# Fitting a minibinder to the basic face of a maturase domain

The surface this binder covered was mostly helical and crowded with lysines and arginines, with a few tyrosines, histidines and leucines set among the positive charges. It belonged to a group II intron maturase-specific domain-containing protein from Bacteroidota. Every structure and outcome here was computed, and no binding was measured at the bench.

Target sequence: MSRKSKKGILSDLGKMNIHKKTRCTLQDLAMMLNSKIRGWINYYGKIKRKALKPVFYYLHHRIIKWILNRYKRFKRSRVLAVKWLRRITKEYPNMFYHWALGYQLT

Starting binder, 94 residues: HEHEEEEEEEEELERAARDLLFELADEMDDAQEELEERDDDRSRRIRRRIAELLLRIFSAKYEHKSGEMSAREFLRFLRSARRELDEILRLIRQ

Here is the predicted structure of the unmutated complex.
């Protein structure tokens, strides 16, 4: 997997502005992203599983921003948002395609 | 005493790195959004530079989480990335 391909994925993910989609539920975000995630894993993940780790760290960074924007009860606490996301990942390990494949990276 | 001091220092380094990472990535996201409205070669070049910096930052996060980079090394890297981003932001505002 080339550095150009990874940079392209990060740029495209950034352009989606998922952190601003505060009317979506987390499952809505998963439905929007799962086809792309499947494509990344199938095309780039076959030979080097580690190559996608930075991409999924960045994806989860964007999801944490979304959590903080949608749920004011976290009082802008990234620690609480991370704990919430980890709990959801355990309870619903198949919501995002990559979670069950070892990419629940926070 | 010595173990407690080392544990407190490590926790402080981890917190500082976590906070700086979020700050950098958030500012880079905002810069990318601003540059998307421009359609010229300079803006495209800057957007690629930001995307490369994002990849380096999250690759370093992976290295740190995997135990291949200490918290101190990670924070030092992020502080270097802070300086590079400040330079990029100056270029955007010209």
């Amino acid at each position: 997997m080339s550095r150009k391909s990874k940079k392209g994925i990060l740029s495209d993910l950034g352009k989606m502005n998922i952190h601003k989609k505060t009317r979506c539920t987390l499952q809505d975000l998963a439905m929007m992203l799962n086809s792309k995630i499947r494509g990344w894993i199938n095309y780039y993940g076959k030979i080097k599983r580690k190559a996608l780790k930075p991409v999924f760290y960045y994806l989860h960074h964007r999801i944490i921003k979304w959590i903080l924007n949608r749920y004011k009860r976290f009082k802008r606490s990234r620690v609480l948002a991370v704990k919430w996301l980890r709990r959801i990942t355990k309870e619903y390990p198949n919501m995002f395609y990559h979670w069950a494949l070892g990419y629940q990276l926070t | 005493h010595e173990h407690e001091e080392e544990e407190e220092e490590e926790e402080e380094l981890e917190r500082a790195a976590r906070d700086l990472l979020f700050e950098l990535a958030d500012e880079m996201d905002d810069a990318q959004e601003e540059l998307e409205e421009r359609d010229d070669d300079r803006s495209r070049r800057i957007r690629r530079r930001i995307a490369e910096l994002l990849l380096r930052i999250f690759s370093a996060k992976y290295e740190h989480k995997s135990g291949e980079m200490s918290a101190r090394e990670f924070l030092r890297f992020l502080r270097s990335a802070r300086r590079e981003l400040d330079e990029i932001l100056r270029l955007i505002r010209q």

The binder laid two helices across this face. The first ran from the target's Arg78 past His61 toward Lys20, while the second ran from the target's Lys7 and Leu10 across to Tyr57 and Tyr58. Each trial made one or two substitutions in the reference, meaning the best design so far, and they were carried forward only if the prediction improved.

## Around the target's Arg3 and the aromatic center

The first trial, E52D, shortened the binder's Glu52, a second-helix residue that formed salt bridges with the target's Arg3 and Lys7 and also rested against that lysine. Predicted binding rose, and the variant became the reference. Asp52 kept both bridges without the packing, and the target's Arg3 now lay against the binder's Leu55 and near its Arg56. The shorter acid may have let this corner settle differently, though the contacts offered no clear explanation.

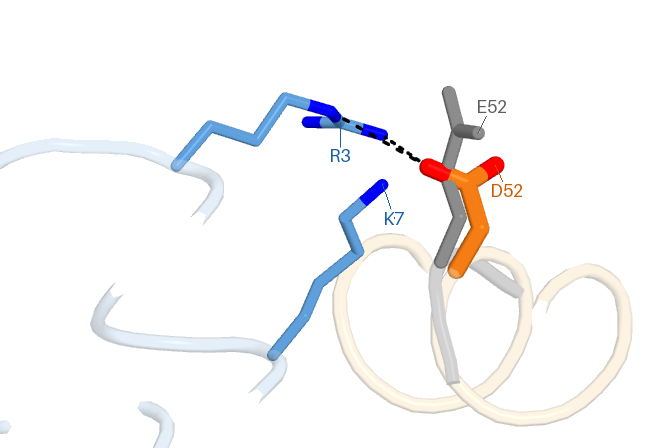
E52D beside the target's Arg3 and Lys7, with the old side chain in gray, the new one in orange and target residues in blue. The close-ups each come from a single predicted structure, whose polar contacts are dashed; the text goes by what most predictions agree on, which may be fewer bonds.

Next came L54F with R56Q. The binder's Leu54 had leaned on the target's Tyr58, while Arg56 sat near the like charge of the target's Arg3. With the pair swapped in, the design ended up a weaker binder in the model. Phe54 still met Tyr58 and Gln56 grazed Arg3, but the first helix's contacts shifted: Phe22 lost the target's His61 and Lys65, and Asp26 replaced Asp19 as the partner of the target's Arg78. The bulkier ring may have nudged that helix, although neither substitution was tested alone.

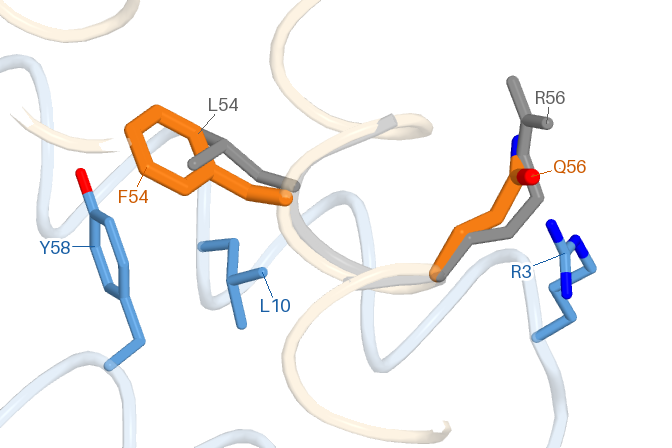
L54F and R56Q with the target's Arg3, Leu10 and Tyr58.

The third trial combined F22D with R56T. The binder's Phe22 had nestled among the target's His61, Lys65, Leu68 and Arg78, and Arg56 again started near the target's Arg3. This variant was predicted to bind far less tightly than the reference. The binder took a different pose, with Asp22 making no lasting contact and Thr56 landing on the target's Arg78, Val79 and Val82. Losing the ring was the likelier cause, since a small acid cannot cover the nonpolar stems of lysine and arginine as phenylalanine can.

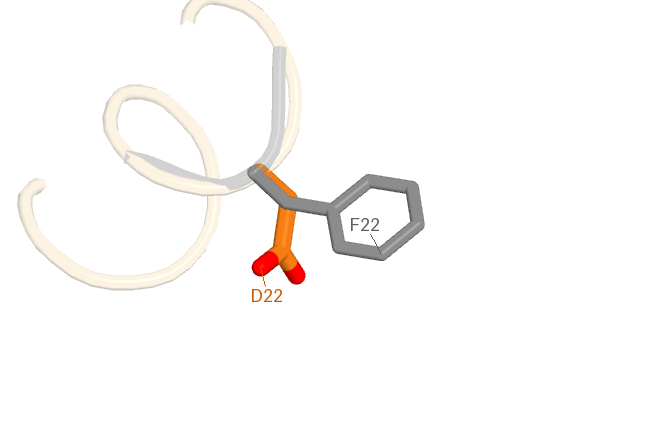
F22D, with the old binder laid onto the new pose.

R56F then changed the binder's Arg56 alone, removing its positive charge from beside the target's Arg3. Computed binding dropped. Phe56 found no stable partner on the target, so the contacts left the loss unexplained. Arginine may simply have suited this spot on the helix better than a greasy ring with nothing to cover.

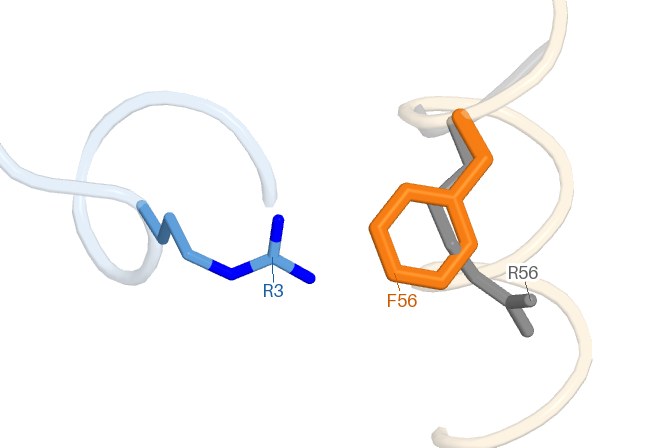
R56F and the target's Arg3.

## The second helix along the target's Pro54 and Leu10

S59L enlarged the binder's Ser59, which had only brushed the target's Pro54. The substitution left a weaker predicted binder. Leu59 did settle onto the proline, but farther off the binder's Glu36 lost its packing against the target's Lys15. The extra bulk perhaps tilted the binder, gaining one contact at the expense of the wider fit.

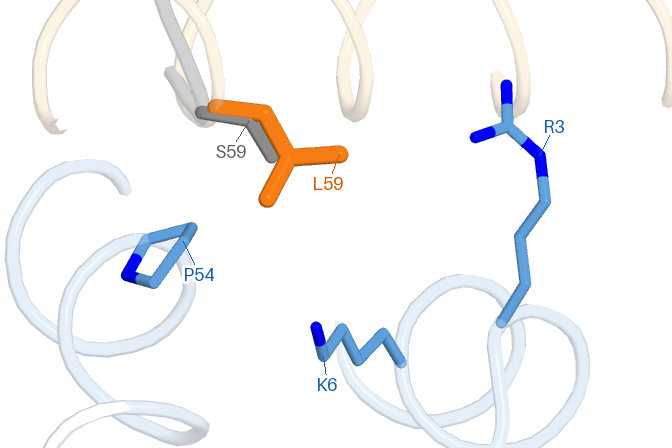
S59L with the target's Arg3, Lys6 and Pro54.

A51I and L55P came together, one helical turn apart. The binder's Ala51 had hardly reached the target's Lys7, whereas Leu55 lay against the target's Arg3, Lys6, Lys7 and Leu10. The variant was modelled as binding much less tightly than the reference. Ile51 met the target's Lys7 and Ser11, but Pro55 retained only Leu10, and the binder's Asp52 lost its bridge to Arg3. Proline was the natural suspect, because it lacks the backbone hydrogen a helix needs and has little of leucine's reach.

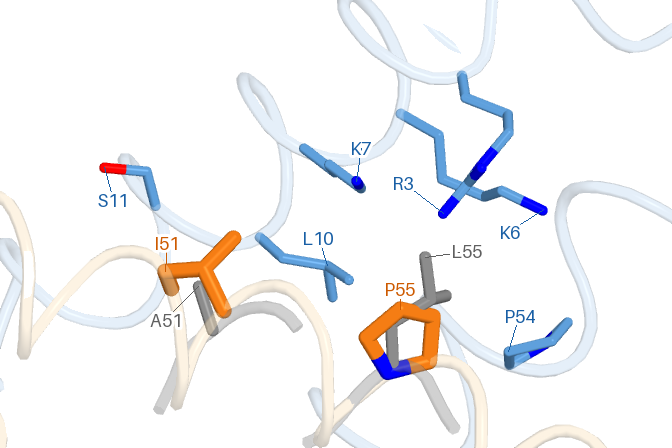
L55P and A51I among the target's Arg3, Lys6, Lys7, Leu10, Ser11 and Pro54.

The following trial paired R48D with A51Y. The binder's Arg48 had held no steady contact, and Ala51 still just skimmed the target's Lys7. Given these substitutions, predicted binding rose, and both joined E52D in the reference.

Asp48 formed a salt bridge with Lys7, and Tyr51 spread over the target's Lys7, Leu10 and Ser11. The binder's Asp52 and Leu55 both let go of that lysine, while its Glu33 gained a hydrogen bond to the target's His19. An acid for the lysine's tip and a ring for its stem made a plausible match, though the gain could not be assigned to either alone.

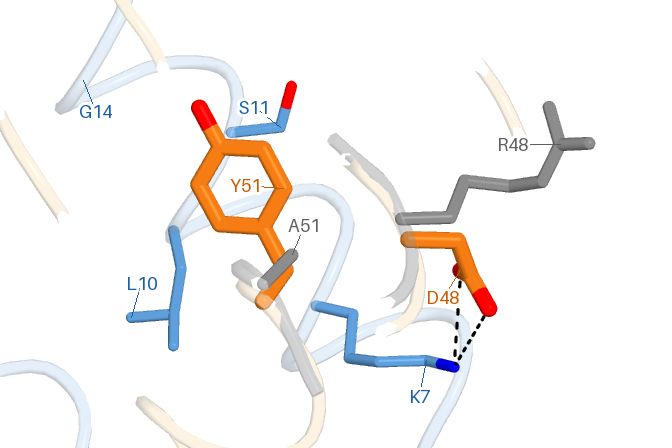
A51Y and R48D with the target's Lys7, Leu10, Ser11 and Gly14.

L55Q put a polar side chain in place of the binder's Leu55, which now touched the target's Arg3, Lys6 and Leu10. With glutamine swapped in, the binder came out weaker in the prediction. Gln55 kept Lys6 and Leu10 but lost Arg3. Glutamine is comfortable in helices, so the likely cost lay in setting an amide against a patch of hydrocarbon.

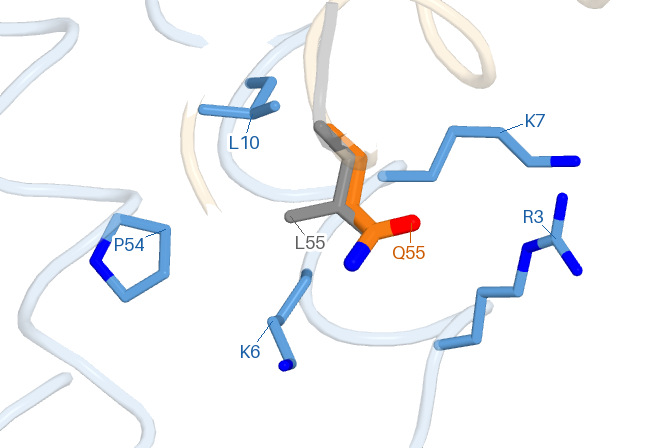
L55Q with the target's Arg3, Lys6, Lys7, Leu10 and Pro54.

## The rim and the target's tyrosine patch

E2P and E36Q altered opposite ends of the binder's first helix, where Glu2 had no regular partner and Glu36 only grazed the target's Lys15. The variant was predicted to bind about as tightly as the reference, which stayed in place. Pro2 remained out of contact, and Gln36 touched Lys15 just as lightly. Neither acid appeared to have contributed much.

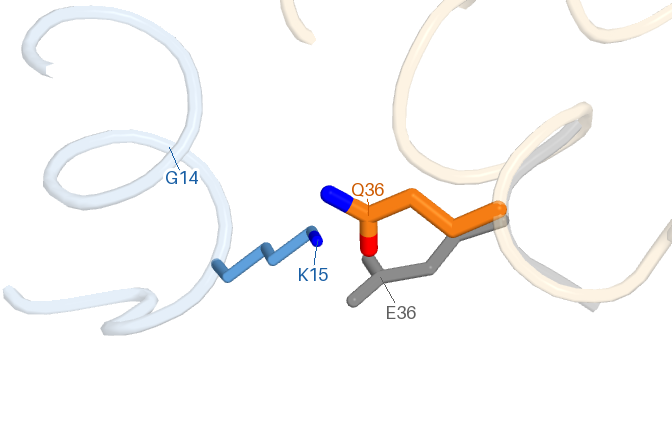
E36Q near the target's Gly14 and Lys15.

Y51F with F58M changed two aromatic residues on the second helix. Tyr51 had covered the target's Lys7, Leu10 and Ser11, and Phe58 had sat among the target's Pro54, Tyr57, Tyr58 and His61. Modelled binding fell. Phe51 preserved the tyrosine's contacts, but Met58 no longer reached His61, and the binder's Leu55 slipped off Leu10. A flexible methionine probably filled the site less well than a flat ring, though the missing hydroxyl at position 51 could also have mattered.

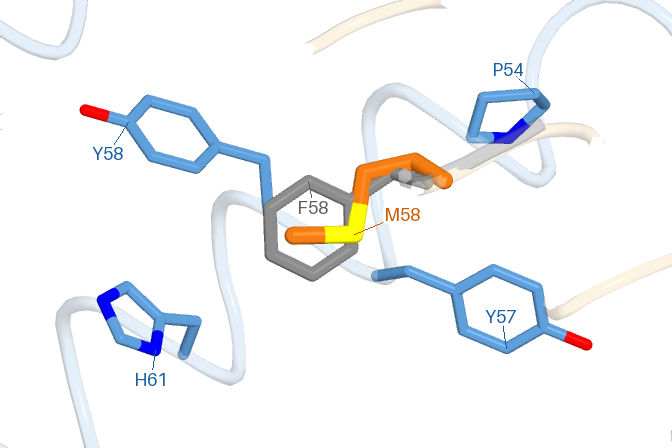
F58M with the target's Pro54, Tyr57, Tyr58 and His61.

Y62D replaced the binder's Tyr62, which had lain across the target's Lys50, Lys53 and Tyr57. The design ended up with predicted binding much like that of the reference, and the substitution was not kept. Asp62 still touched Lys53 and Tyr57, while Lys50 found a salt bridge with the binder's Glu68. The binder's Lys61 also gained a hydrogen bond to the backbone of the target's Thr106. These polar contacts may have made up for the ring.

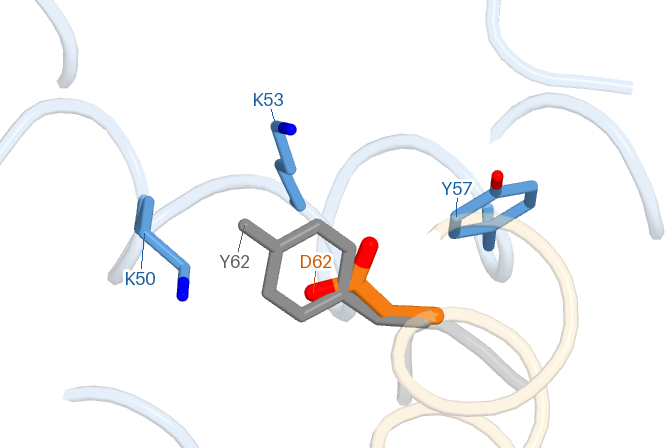
Y62D with the target's Lys50, Lys53 and Tyr57.

R18Y was then tried with D52E, a return to the original glutamate. The binder's Arg18 had made no lasting contact, and Asp52 bridged to the target's Arg3. In the model, this variant bound about as tightly as the reference. Tyr18 found no partner, Glu52 reached the target's Lys7 as well as Arg3, and the binder's Leu55 lost the target's Leu10. With the binder's Asp48 already serving Lys7, the length of the acid at position 52 may have mattered less than before.

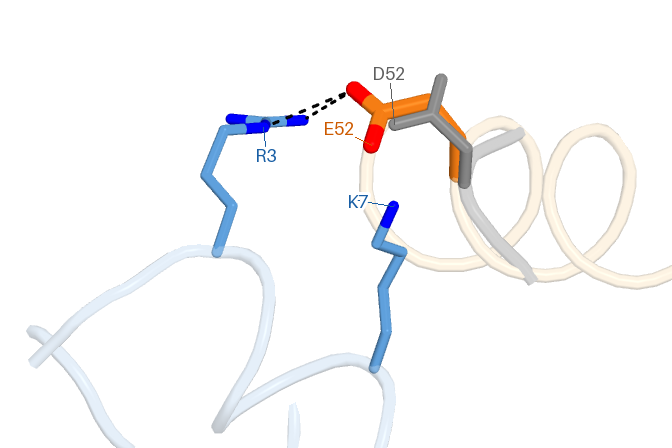
D52E with the target's Arg3 and Lys7.

Another trial joined D52E to Y62D, changing the binder's acid opposite the target's Arg3 and its ring over the target's Lys50, Lys53 and Tyr57. Predicted binding stayed level. Glu52 bridged to the target's Arg3 and Lys7, Asp62 kept Lys53 and Tyr57, and the polar contacts from the binder's Lys61 and Glu68 reappeared. Meanwhile the binder's Tyr51 and Leu55 lost the target's Lys7 and Leu10, respectively. Added polar contacts and lost packing seemed to cancel.

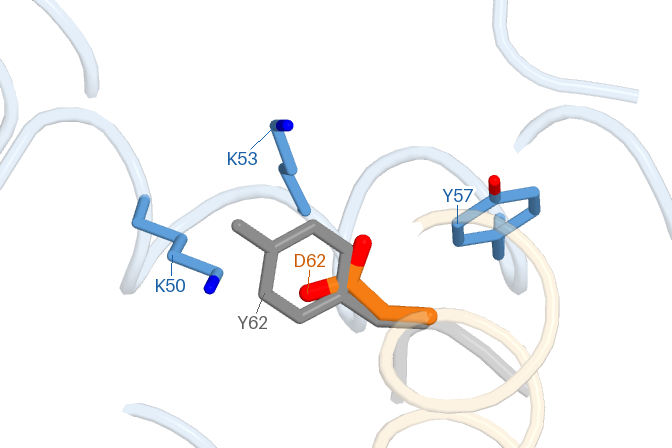
Y62D beside the target's Lys50, Lys53 and Tyr57.

## From the target's Asn17 loop to its Tyr57

E33Y and K61T changed one residue on each of the two helices. The binder's Glu33 had held a hydrogen bond to the target's His19 and a salt bridge to its Lys20, while Lys61 rested on the target's Tyr57. Swapping them in gave a weaker predicted binder. Tyr33 lay against the target's Asn17 and His19 and formed hydrogen bonds to its Arg62 and Gly14 backbone, and Thr61 still touched Tyr57. However, the Lys20 bridge was gone, and the binder's Phe22 lost the target's Lys65. Those losses may have outweighed the new contacts, though threonine's poor fit to helices could have contributed.

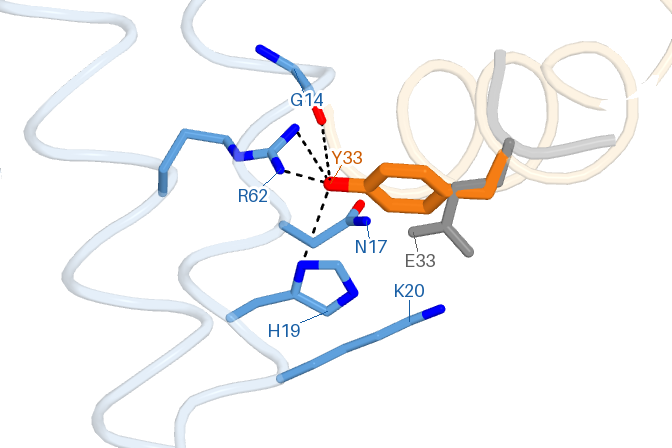
E33Y with the target's Gly14, Asn17, His19, Lys20 and Arg62.

D52S came with F58W. The binder's Asp52 had paired with the target's Arg3, and Phe58 had touched the target's Pro54, Tyr57, Tyr58 and His61. The variant was computed to bind about as tightly as the reference. Trp58 kept all of the phenylalanine's partners, and Ser52 made a hydrogen bond to the target's Lys7. Along the first helix, Gln32 and Glu36 gained hydrogen bonds to the target's Arg62 and Asn17, while Phe22 lost the target's His61 and Lys65. The site apparently accepted a larger ring, at least in this pairing.

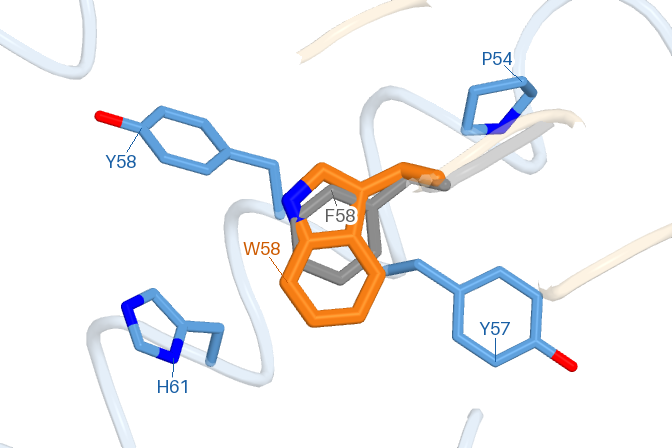
F58W with the target's Pro54, Tyr57, Tyr58 and His61.

E36Q was also tried alone, neutralizing the binder's Glu36 where it skimmed the target's Lys15. Expected binding held steady. Gln36 made only glancing contact with the target's Gly14 and Lys15, suggesting that the position was too peripheral for its charge to count.

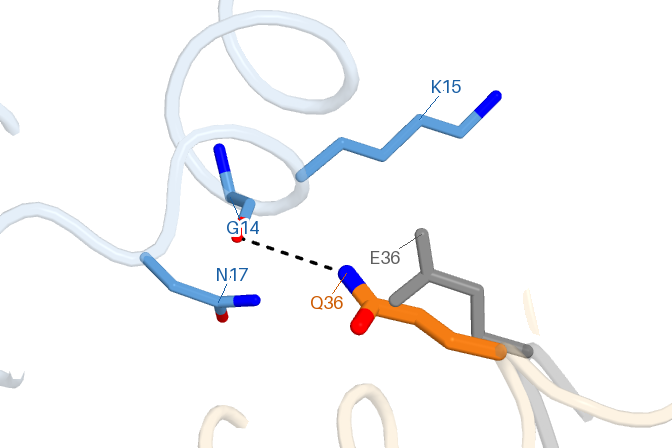
E36Q with the target's Gly14, Lys15 and Asn17.

## The whole interface

The best design came from the seventh trial and carried R48D, A51Y and E52D. It was predicted to bind far better than the starting binder, with a confidently modelled interface.

Final binder: HEHEEEEEEEEELERAARDLLFELADEMDDAQEELEERDDDRSRRIRDRIYDLLLRIFSAKYEHKSGEMSAREFLRFLRSARRELDEILRLIRQ

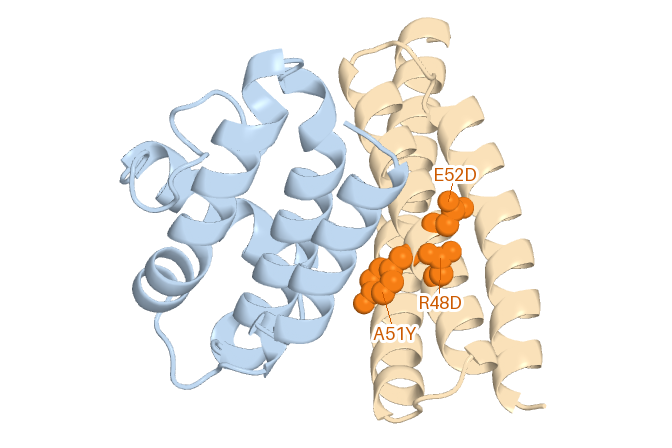
The final complex, with the target in pale blue, the binder in pale orange and side chains that differ from the start as orange spheres.

The predictions favored a binder with nonpolar side chains at the heart of each patch. These were Phe22 against the target's His61, Lys65 and Arg78, Leu55 against its Arg3, Lys6 and Leu10, and an aromatic ring at position 58 against its Pro54, Tyr57, Tyr58 and His61. They also favored the binder's Tyr51 and Asp48, as a pair, around the target's Lys7.

Around that packing, the preferred design placed acids within reach of the target's bases: Asp19 with Arg78, Asp26 with Lys65, Asp29 with Arg62 and Lys65, Glu33 with Lys20, and Asp52 with Arg3. Binder positions 36 and 62 tolerated the alternatives tried, as did 52 once Asp48 and Tyr51 were present.

The predictions argued against glutamine at binder position 55, phenylalanine at 56 and leucine at 59. Paired trials also cast strong doubt on an acid at 22 and proline at 55, and some on phenylalanine at 54, methionine at 58 and tyrosine at 33. On this surface, adding a contact or removing a like charge was not enough by itself to improve predicted binding.